The target was the head-tail adaptor protein from Kocuria.

Target sequence: MILLPNATAVILRPRVVNDMGSEFVDWEHPERIEFPGPCHVQDGATTETFERADSVETAYTLWAPLTPAVKPNDRVEFTYTAPPVTGTVTGLQVHGRPRVMIDPVDPDDSFQRVELTRLEG

Starting binder sequence: DRERRRRYKRVLRKVLAMLKQSLDDPDISDDQKDIIRAILKALESFSDYGDDDSDYDDFIEALIDAAEIFSDNGLFDIAYFFARKVKKLKEN

Here is the predicted structure of the unmutated complex.
């Protein structure tokens, strides 16, 4: 089964507010940064994570355009764009550092792979 | 026709280069590399094609088949790369 674009996605980046020399993370008004093109989402981890077996439970793996770069501690929302799955998935946090896959001929066609975990309620 | 042939050759160059790069990836197993080598060899035969529409369609089908083999063998990044190239070939 070929991996085709099936989603759009938004990065939710917390704002850091400085209050009298102390920094606070503000999740009430996160920066919303849309990916400029289609993404692919797969349930669960990739083979690399699966083979390690000791990884934190990954809920989704996201392949996205290289820009904007995903940072640790970002959160992500994505919306399925292709049947049979529909709807928007929220409450996801970036786990670890995204892996960059460089197109060796055309670096502008490069992409990043992002591991997403569910936020604990 | 001539635009399709240019895309064909550009995409072929990209997929061959990606596969060659992947053979140096220490995170890819020896069994997975055997699969990459087999598909690389098969795709190199497309270097002489691209003069008509049937060659273009044959190439697209070869890329789809390759992506499915990569996905079936846990090479999801490579499978996704190939899928993006198929989409690019079909958009115009």
């Amino acid at each position: 089964m070929i991996l085709l674009p099936n989603a759009t996605a938004v990065i939710l980046r917390p704002r850091v507010v400085n209050d009298m020399g102390s920094e606070f993370v503000d999740w009430e008004h996160p920066e919303r940064i849309e990916f400029p093109g289609p993404c692919h989402v797969q349930d669960g981890a990739t083979t690399e994570t699966f083979e390690r077996a000791d990884s934190v439970e990954t809920a989704y793996t996201l392949w996205a355009p290289l820009t904007p770069a995903v940072k640790p501690n970002d959160r992500v929302e994505f919306t399925y764009t292709a049947p049979p799955v529909t709807g928007t998935v929220t409450g996801l946090q970036v786990h670890g550092r995204p892996r960059v896959m460089i197109d060796p001929v055309d670096p502008d066609d490069s992409f990043q792979r992002v591991e997403l975990t569910r936020l604990e309620g | 026709d001539r635009e399709r042939r240019r895309r064909y050759k550009r995409v072929l160059r990209k997929v061959l280069a990606m596969l060659k790069q992947s053979l140096d990836d220490p995170d890819i197993s020896d069994d997975q590399k055997d699969i990459i080598r087999a598909i690389l060899k098969a795709l190199e035969s497309f270097s002489d094609y691209g003069d008509d529409d049937s060659d273009y369609d044959d190439f697209i089908e070869a890329l789809i088949d390759a992506a499915e083999i990569f996905s079936d063998n846990g090479l999801f990044d490579i499978a996704y790369f190939f899928a993006r190239k198929v989409k690019k070939l079909k958009e115009n």

All structures and binding changes here were computed predictions, not measurements.

## Mutant 1: F76W and A83K

Together, F76W and A83K produced weaker predicted binding than the starting design, our first template. In the binder's helix 4, F76 had rested against target T46, T47 and W63, and A83 against target I2 and L3. Either larger side chain might have crowded its site, but the mutant could not be placed reliably.

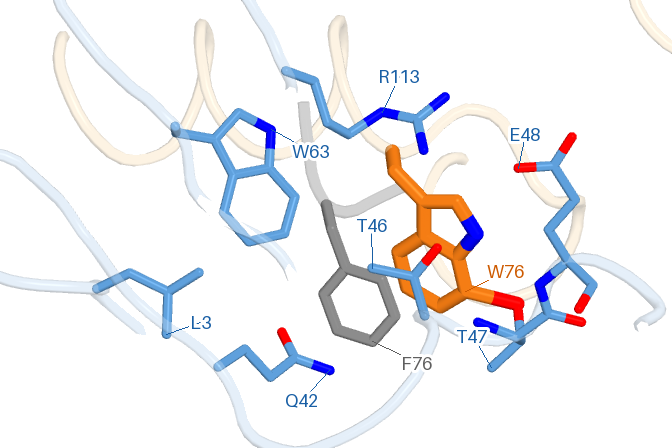
F76W near target T46, T47 and W63, with the old side chain gray, the new one orange and target residues blue. The close-ups each come from a single predicted structure, whose polar contacts are dashed; the text counts only contacts that most of the models share.

## Mutant 2: F76D and F81E

In the model, F76D with F81E seemed to hurt binding badly. Two rings in helix 4 became acids, including F81, which had lain against target D103 and F111. No dependable pose emerged, though lost hydrophobic contact and repulsion from target D103 were plausible causes.

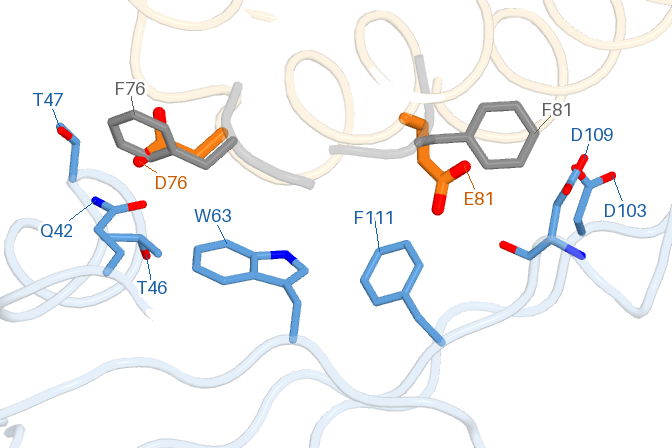
F76D and F81E with target T46, W63, D103 and F111.

## Mutant 3: K85Q

Carrying K85Q, the binder was predicted to bind far better, and it became the template. In helix 4, salt bridges to target D103 and D109 gave way to a hydrogen bond with D109, while binder K14 gained a bridge to D103. Perhaps a neutral residue relieved crowding among the binder's positive charges around this acidic patch.

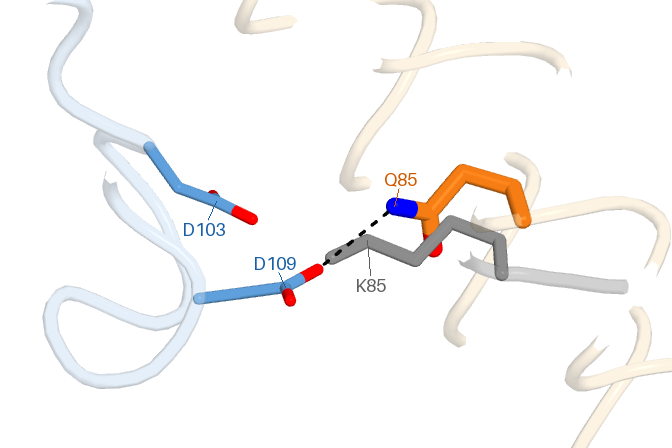
K85Q with target D103 and D109.

## Mutant 4: Y80K

Predicted binding after Y80K was far worse than the template's. This helix 4 tyrosine had nestled against target L3, H40, W63 and F111. The new pose was uncertain, but a flexible, charged lysine was probably a poor replacement for a ring on that largely hydrophobic surface.

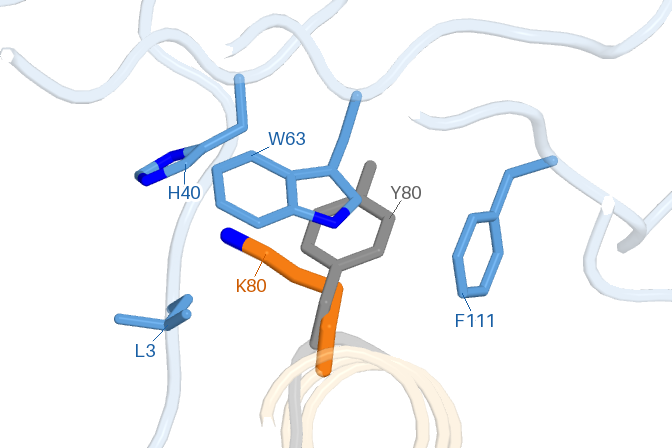
Y80K with target L3, H40, W63 and F111.

## Mutant 5: A17F

For A17F, predicted affinity was much lower. Both side chains touched target P104 from helix 1, but binder Q21 lost its contact with P104 and its hydrogen bond to the backbone of target I102. The rigid ring may have nudged the helix out of position.

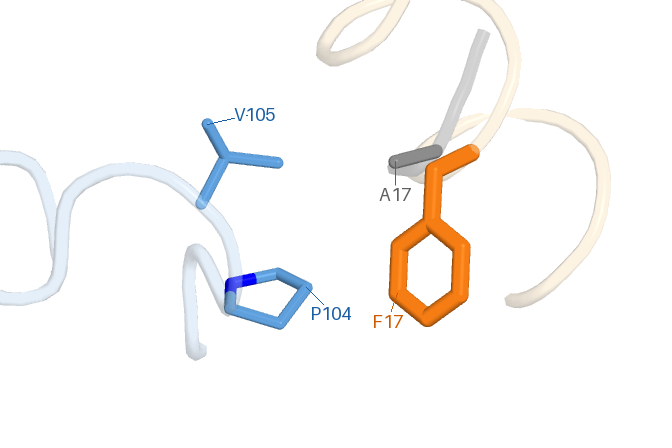
A17F with target P104 and V105.

## Mutant 6: Y80W and F81Y

Y80W and F81Y produced tighter predicted binding, and both joined the template. Tryptophan kept the tyrosine's partners and also reached target L4, P5 and C39. Y81 stayed against target D103 and F111 while adding a hydrogen bond to D103. Either the broader ring or the new hydroxyl could have helped.

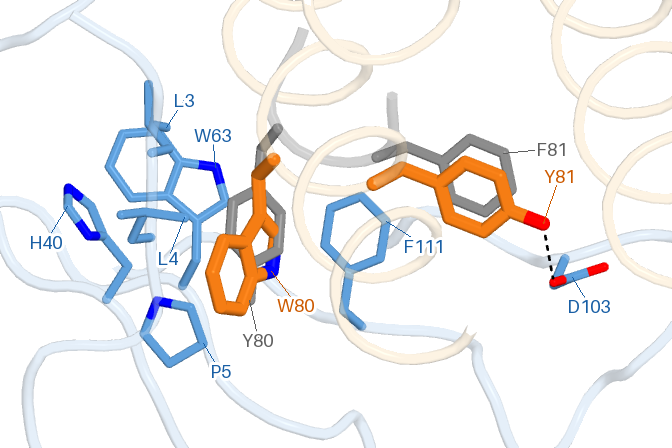
Y80W and F81Y with target L3, P5, H40, W63, D103 and F111.

## Mutant 7: Y81V and A83T

Y81V with A83T appeared to damage modelled binding severely. Valine could offer neither the ring that met target F111 nor the hydroxyl that bonded to target D103. Threonine added a branch where alanine had grazed target L3. Without a trustworthy pose, the cause remained open.

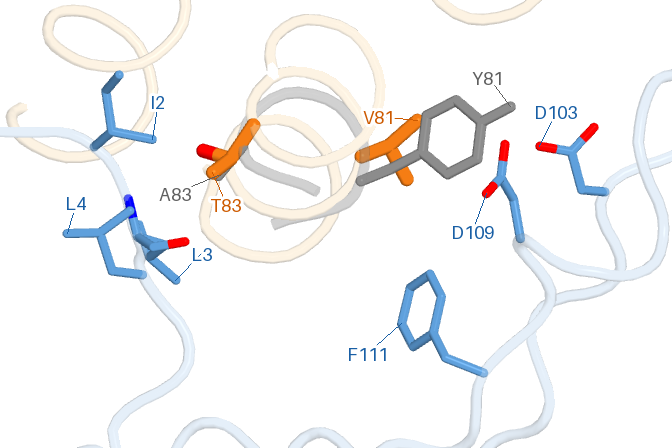
Y81V and A83T with target L3, D103 and F111.

## Mutant 8: S71P and D77A

With S71P and D77A, the binder was expected to bind far worse than the template. S71, in helix 3, had hydrogen-bonded to the backbone of target M1. D77, in helix 4, had hydrogen-bonded to target W63 and paired with target R113. The pose was unresolved, and either losing these bonds or putting proline in a helix could have been responsible.

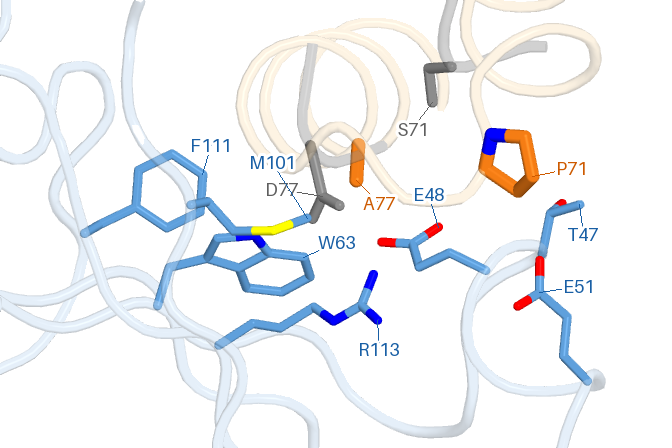
D77A and S71P with target W63, M101, F111 and R113.

## Mutant 9: I28F and A83S

After I28F and A83S, predicted binding was better, and both were carried forward. The loop residue F28 only brushed target R99, where isoleucine had made no lasting contact. S83 settled against target L3 and hydrogen-bonded to its backbone, and binder A79 also met L3. A small hydroxyl plausibly suited that exposed backbone, although its effect was not isolated.

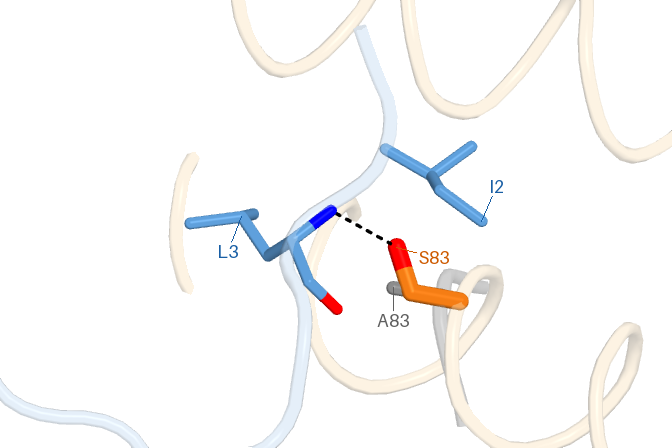
A83S with target I2 and L3.

## Mutant 10: K9Q and R13Y

For K9Q with R13Y, computed affinity was similar, so the template stayed. In helix 1, position 9 remained clear of the target, and tyrosine leaned on target V105 as arginine had. Binder R84 lost its bonds to target D109 without an evident net cost.

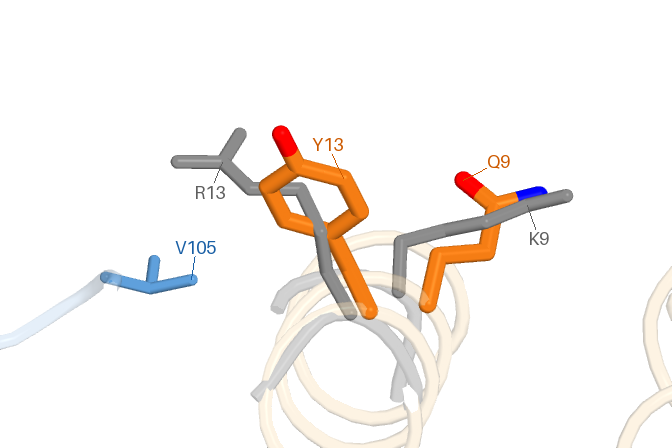
R13Y and K9Q with target V105.

## Mutant 11: A67M and D77I

A67M and D77I produced much weaker predicted binding. Methionine in helix 3 kept alanine's contact with target I2. Isoleucine still touched target M101 and F111 and gained contact with target E48, but lost the hydrogen bond to target W63 and the salt bridges to target R99 and R113. As with mutant 8, the missing carboxylate was a likely, unproven cause.

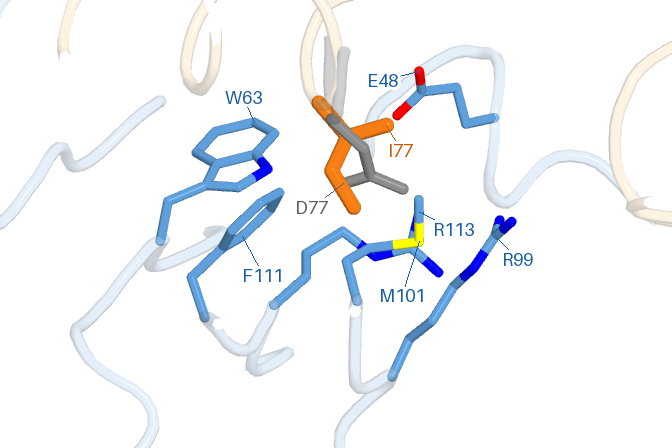
D77I with target E48, W63, R99, M101, F111 and R113.

## Mutant 12: I64T and R84Q

I64T with R84Q seemed not to matter for predicted binding, and neither was kept. Position 64, in helix 3, only skimmed target I2 either way. In helix 4, Q84 gave up arginine's bonds to target D109 for faint contacts with target L3, P5 and P38, again suggesting that those bonds were dispensable.

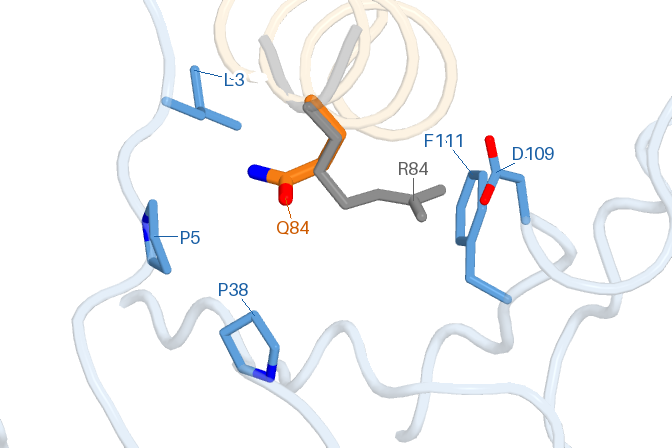
R84Q with target L3, P5, P38 and D109.

## Mutant 13: Q21E and A79D

Carrying Q21E and A79D, the binder was predicted to bind like the template, which was retained. In helix 1, E21 still touched target P104 but lost the hydrogen bond to target I102's backbone. D79, in helix 4, stayed against target L3. New bonds from binder A67 and S71 to target M1's backbone may have compensated.

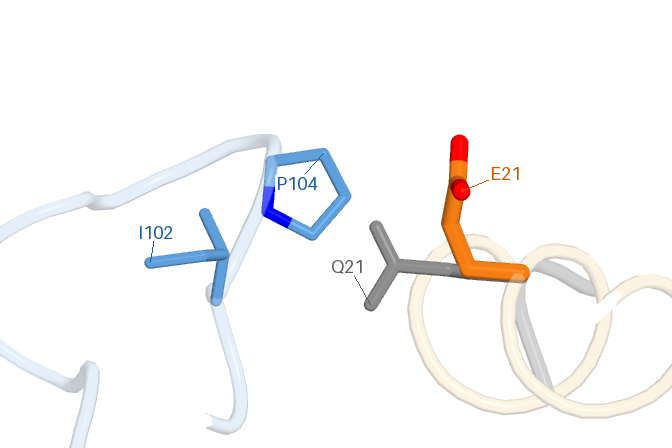
Q21E with target I102 and P104.

## Mutant 14: W80V and Q85N

Modelled binding after W80V and Q85N was worse than the template's. Valine still met target H40, W63 and F111 but no longer reached L3, P5 or C39. The shorter asparagine lost the hydrogen bond to target D109. Reduced reach at either position could have explained the decline.

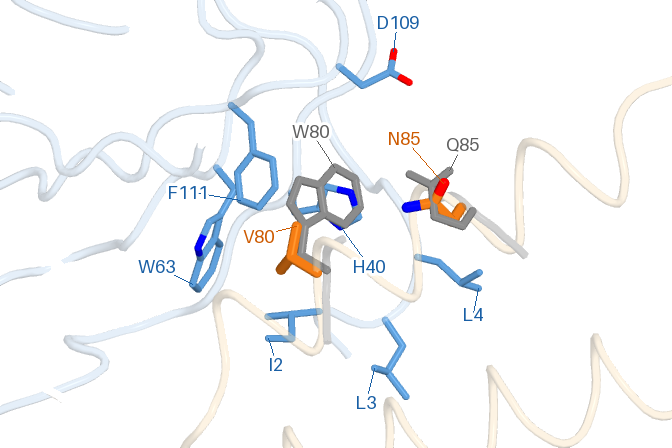
W80V and Q85N with target L3, H40, W63, D109 and F111.

## Mutant 15: S83D

For S83D, predicted affinity was lower. Aspartate touched target M1 and hydrogen-bonded to the backbone of target I2 and L3, while binder A79 lost contact with L3. Extra bonds were not enough, perhaps because a charge was costly to bury there.

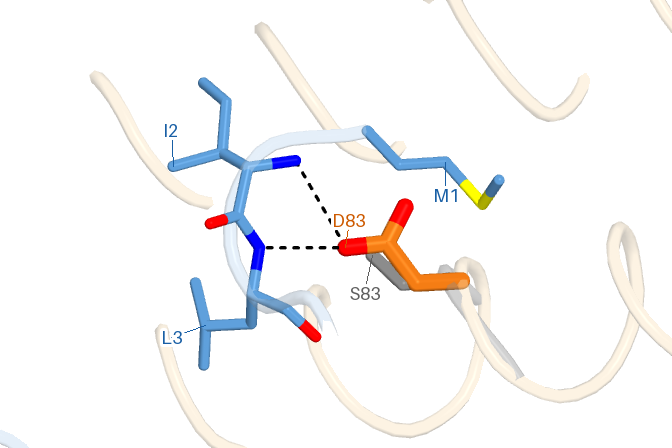
S83D with target M1, I2 and L3.

## Mutant 16: R10Y and W80N

R10Y and W80N produced far weaker computed binding. In helix 1, Y10 exchanged a salt bridge to target D106 for a hydrogen bond and touched target V105. N80 lost target P5, C39 and F111. Although the pair was not separated, the result matched the other mutants that lacked a ring at 80.

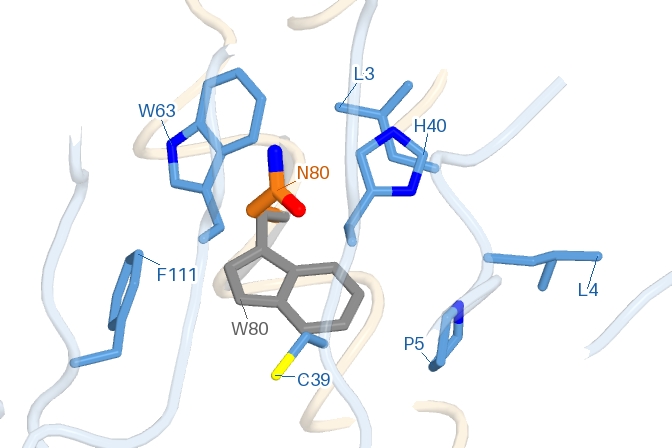
W80N with target L3, P5, C39, H40, W63 and F111.

## Mutant 17: D27E

D27E seemed to make no difference to predicted binding and was not adopted. Either acid lay against target R99 and formed a salt bridge with it, so the binder's loop apparently accommodated the extra length.

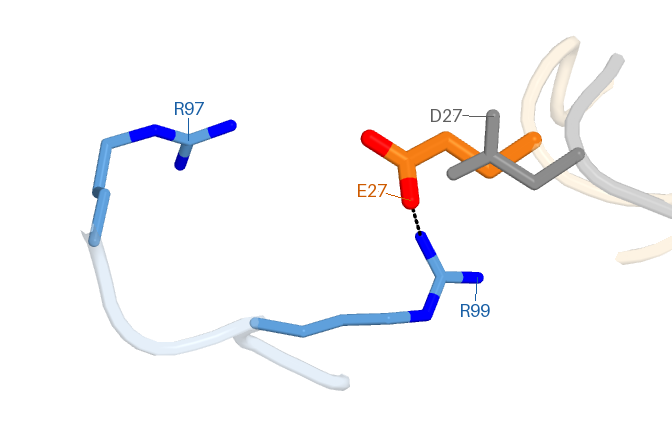
D27E with target R97 and R99.

## Mutant 18: D25R and Q85M

With D25R and Q85M, the binder was expected to bind about as well as the template, which stayed. In the loop, a salt bridge to target R99 became a close approach of like charges with target R99 and R113. M85 made only glancing contact with target D109. The contacts did not explain why these losses were tolerated.

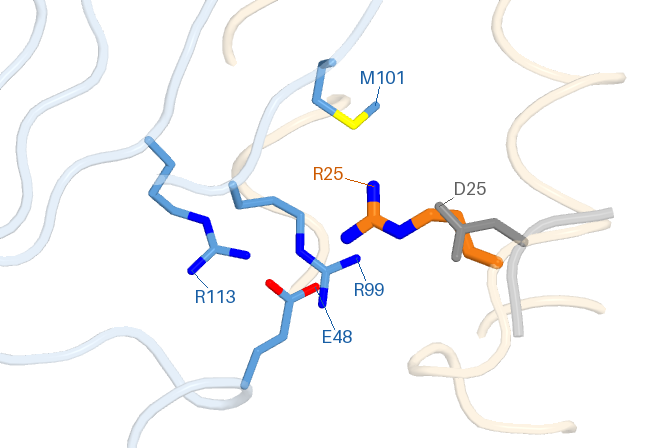
D25R with target R99 and R113.

## Mutant 19: A17Q

Predicted binding after A17Q was on par with the template's, and alanine was retained. Glutamine touched target V105 as well as P104. Its flexibility may have let it fit where phenylalanine had not.

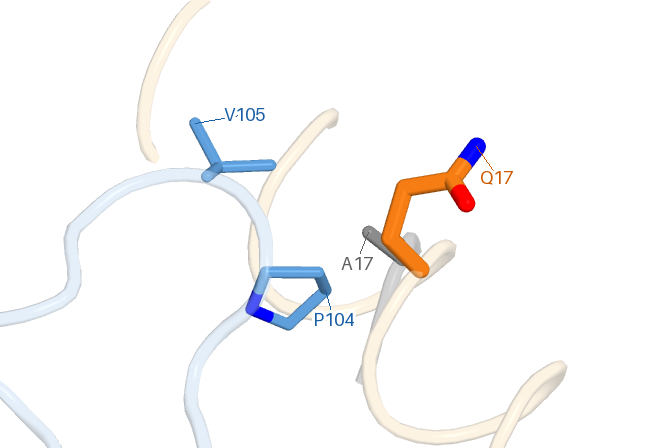
A17Q with target P104 and V105.

## What the predictions favored

The best design was mutant 9, which carried I28F, Y80W, F81Y, A83S and K85Q. It had a confidently modelled interface and was predicted to bind far better than the starting design.

Final binder sequence: DRERRRRYKRVLRKVLAMLKQSLDDPDFSDDQKDIIRAILKALESFSDYGDDDSDYDDFIEALIDAAEIFSDNGLFDIAWYFSRQVKKLKEN

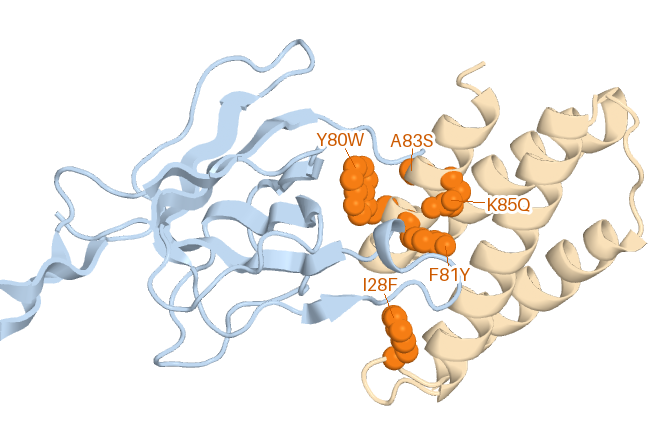
The final complex, with the target pale blue, the binder pale orange and side chains that differ from the start as orange spheres.

The predictions favored an interface built on the binder's helix 4. They preferred a broad aromatic at 80, spanning target L3, P5, H40, W63 and F111, and a ring at 81 beside target D103 and F111. The best design also kept phenylalanine at 76 against target T46 and W63, aspartate at 77 facing target R99 and R113, and serine at 83 beside target L3's backbone. Much of this evidence came from paired substitutions. The clearest single gain was neutral glutamine in place of lysine at 85, near target D109.

Helix 1 lay along target P104 to D106 and accepted alanine or glutamine at 17, while the salt bridges from binder positions 25 and 84 appeared optional. The predictions argued against phenylalanine at 17, aspartate at 83, and lysine or small side chains at 80. More tentatively, they disfavored removing the acid at 77 or the rings at 76 and 81.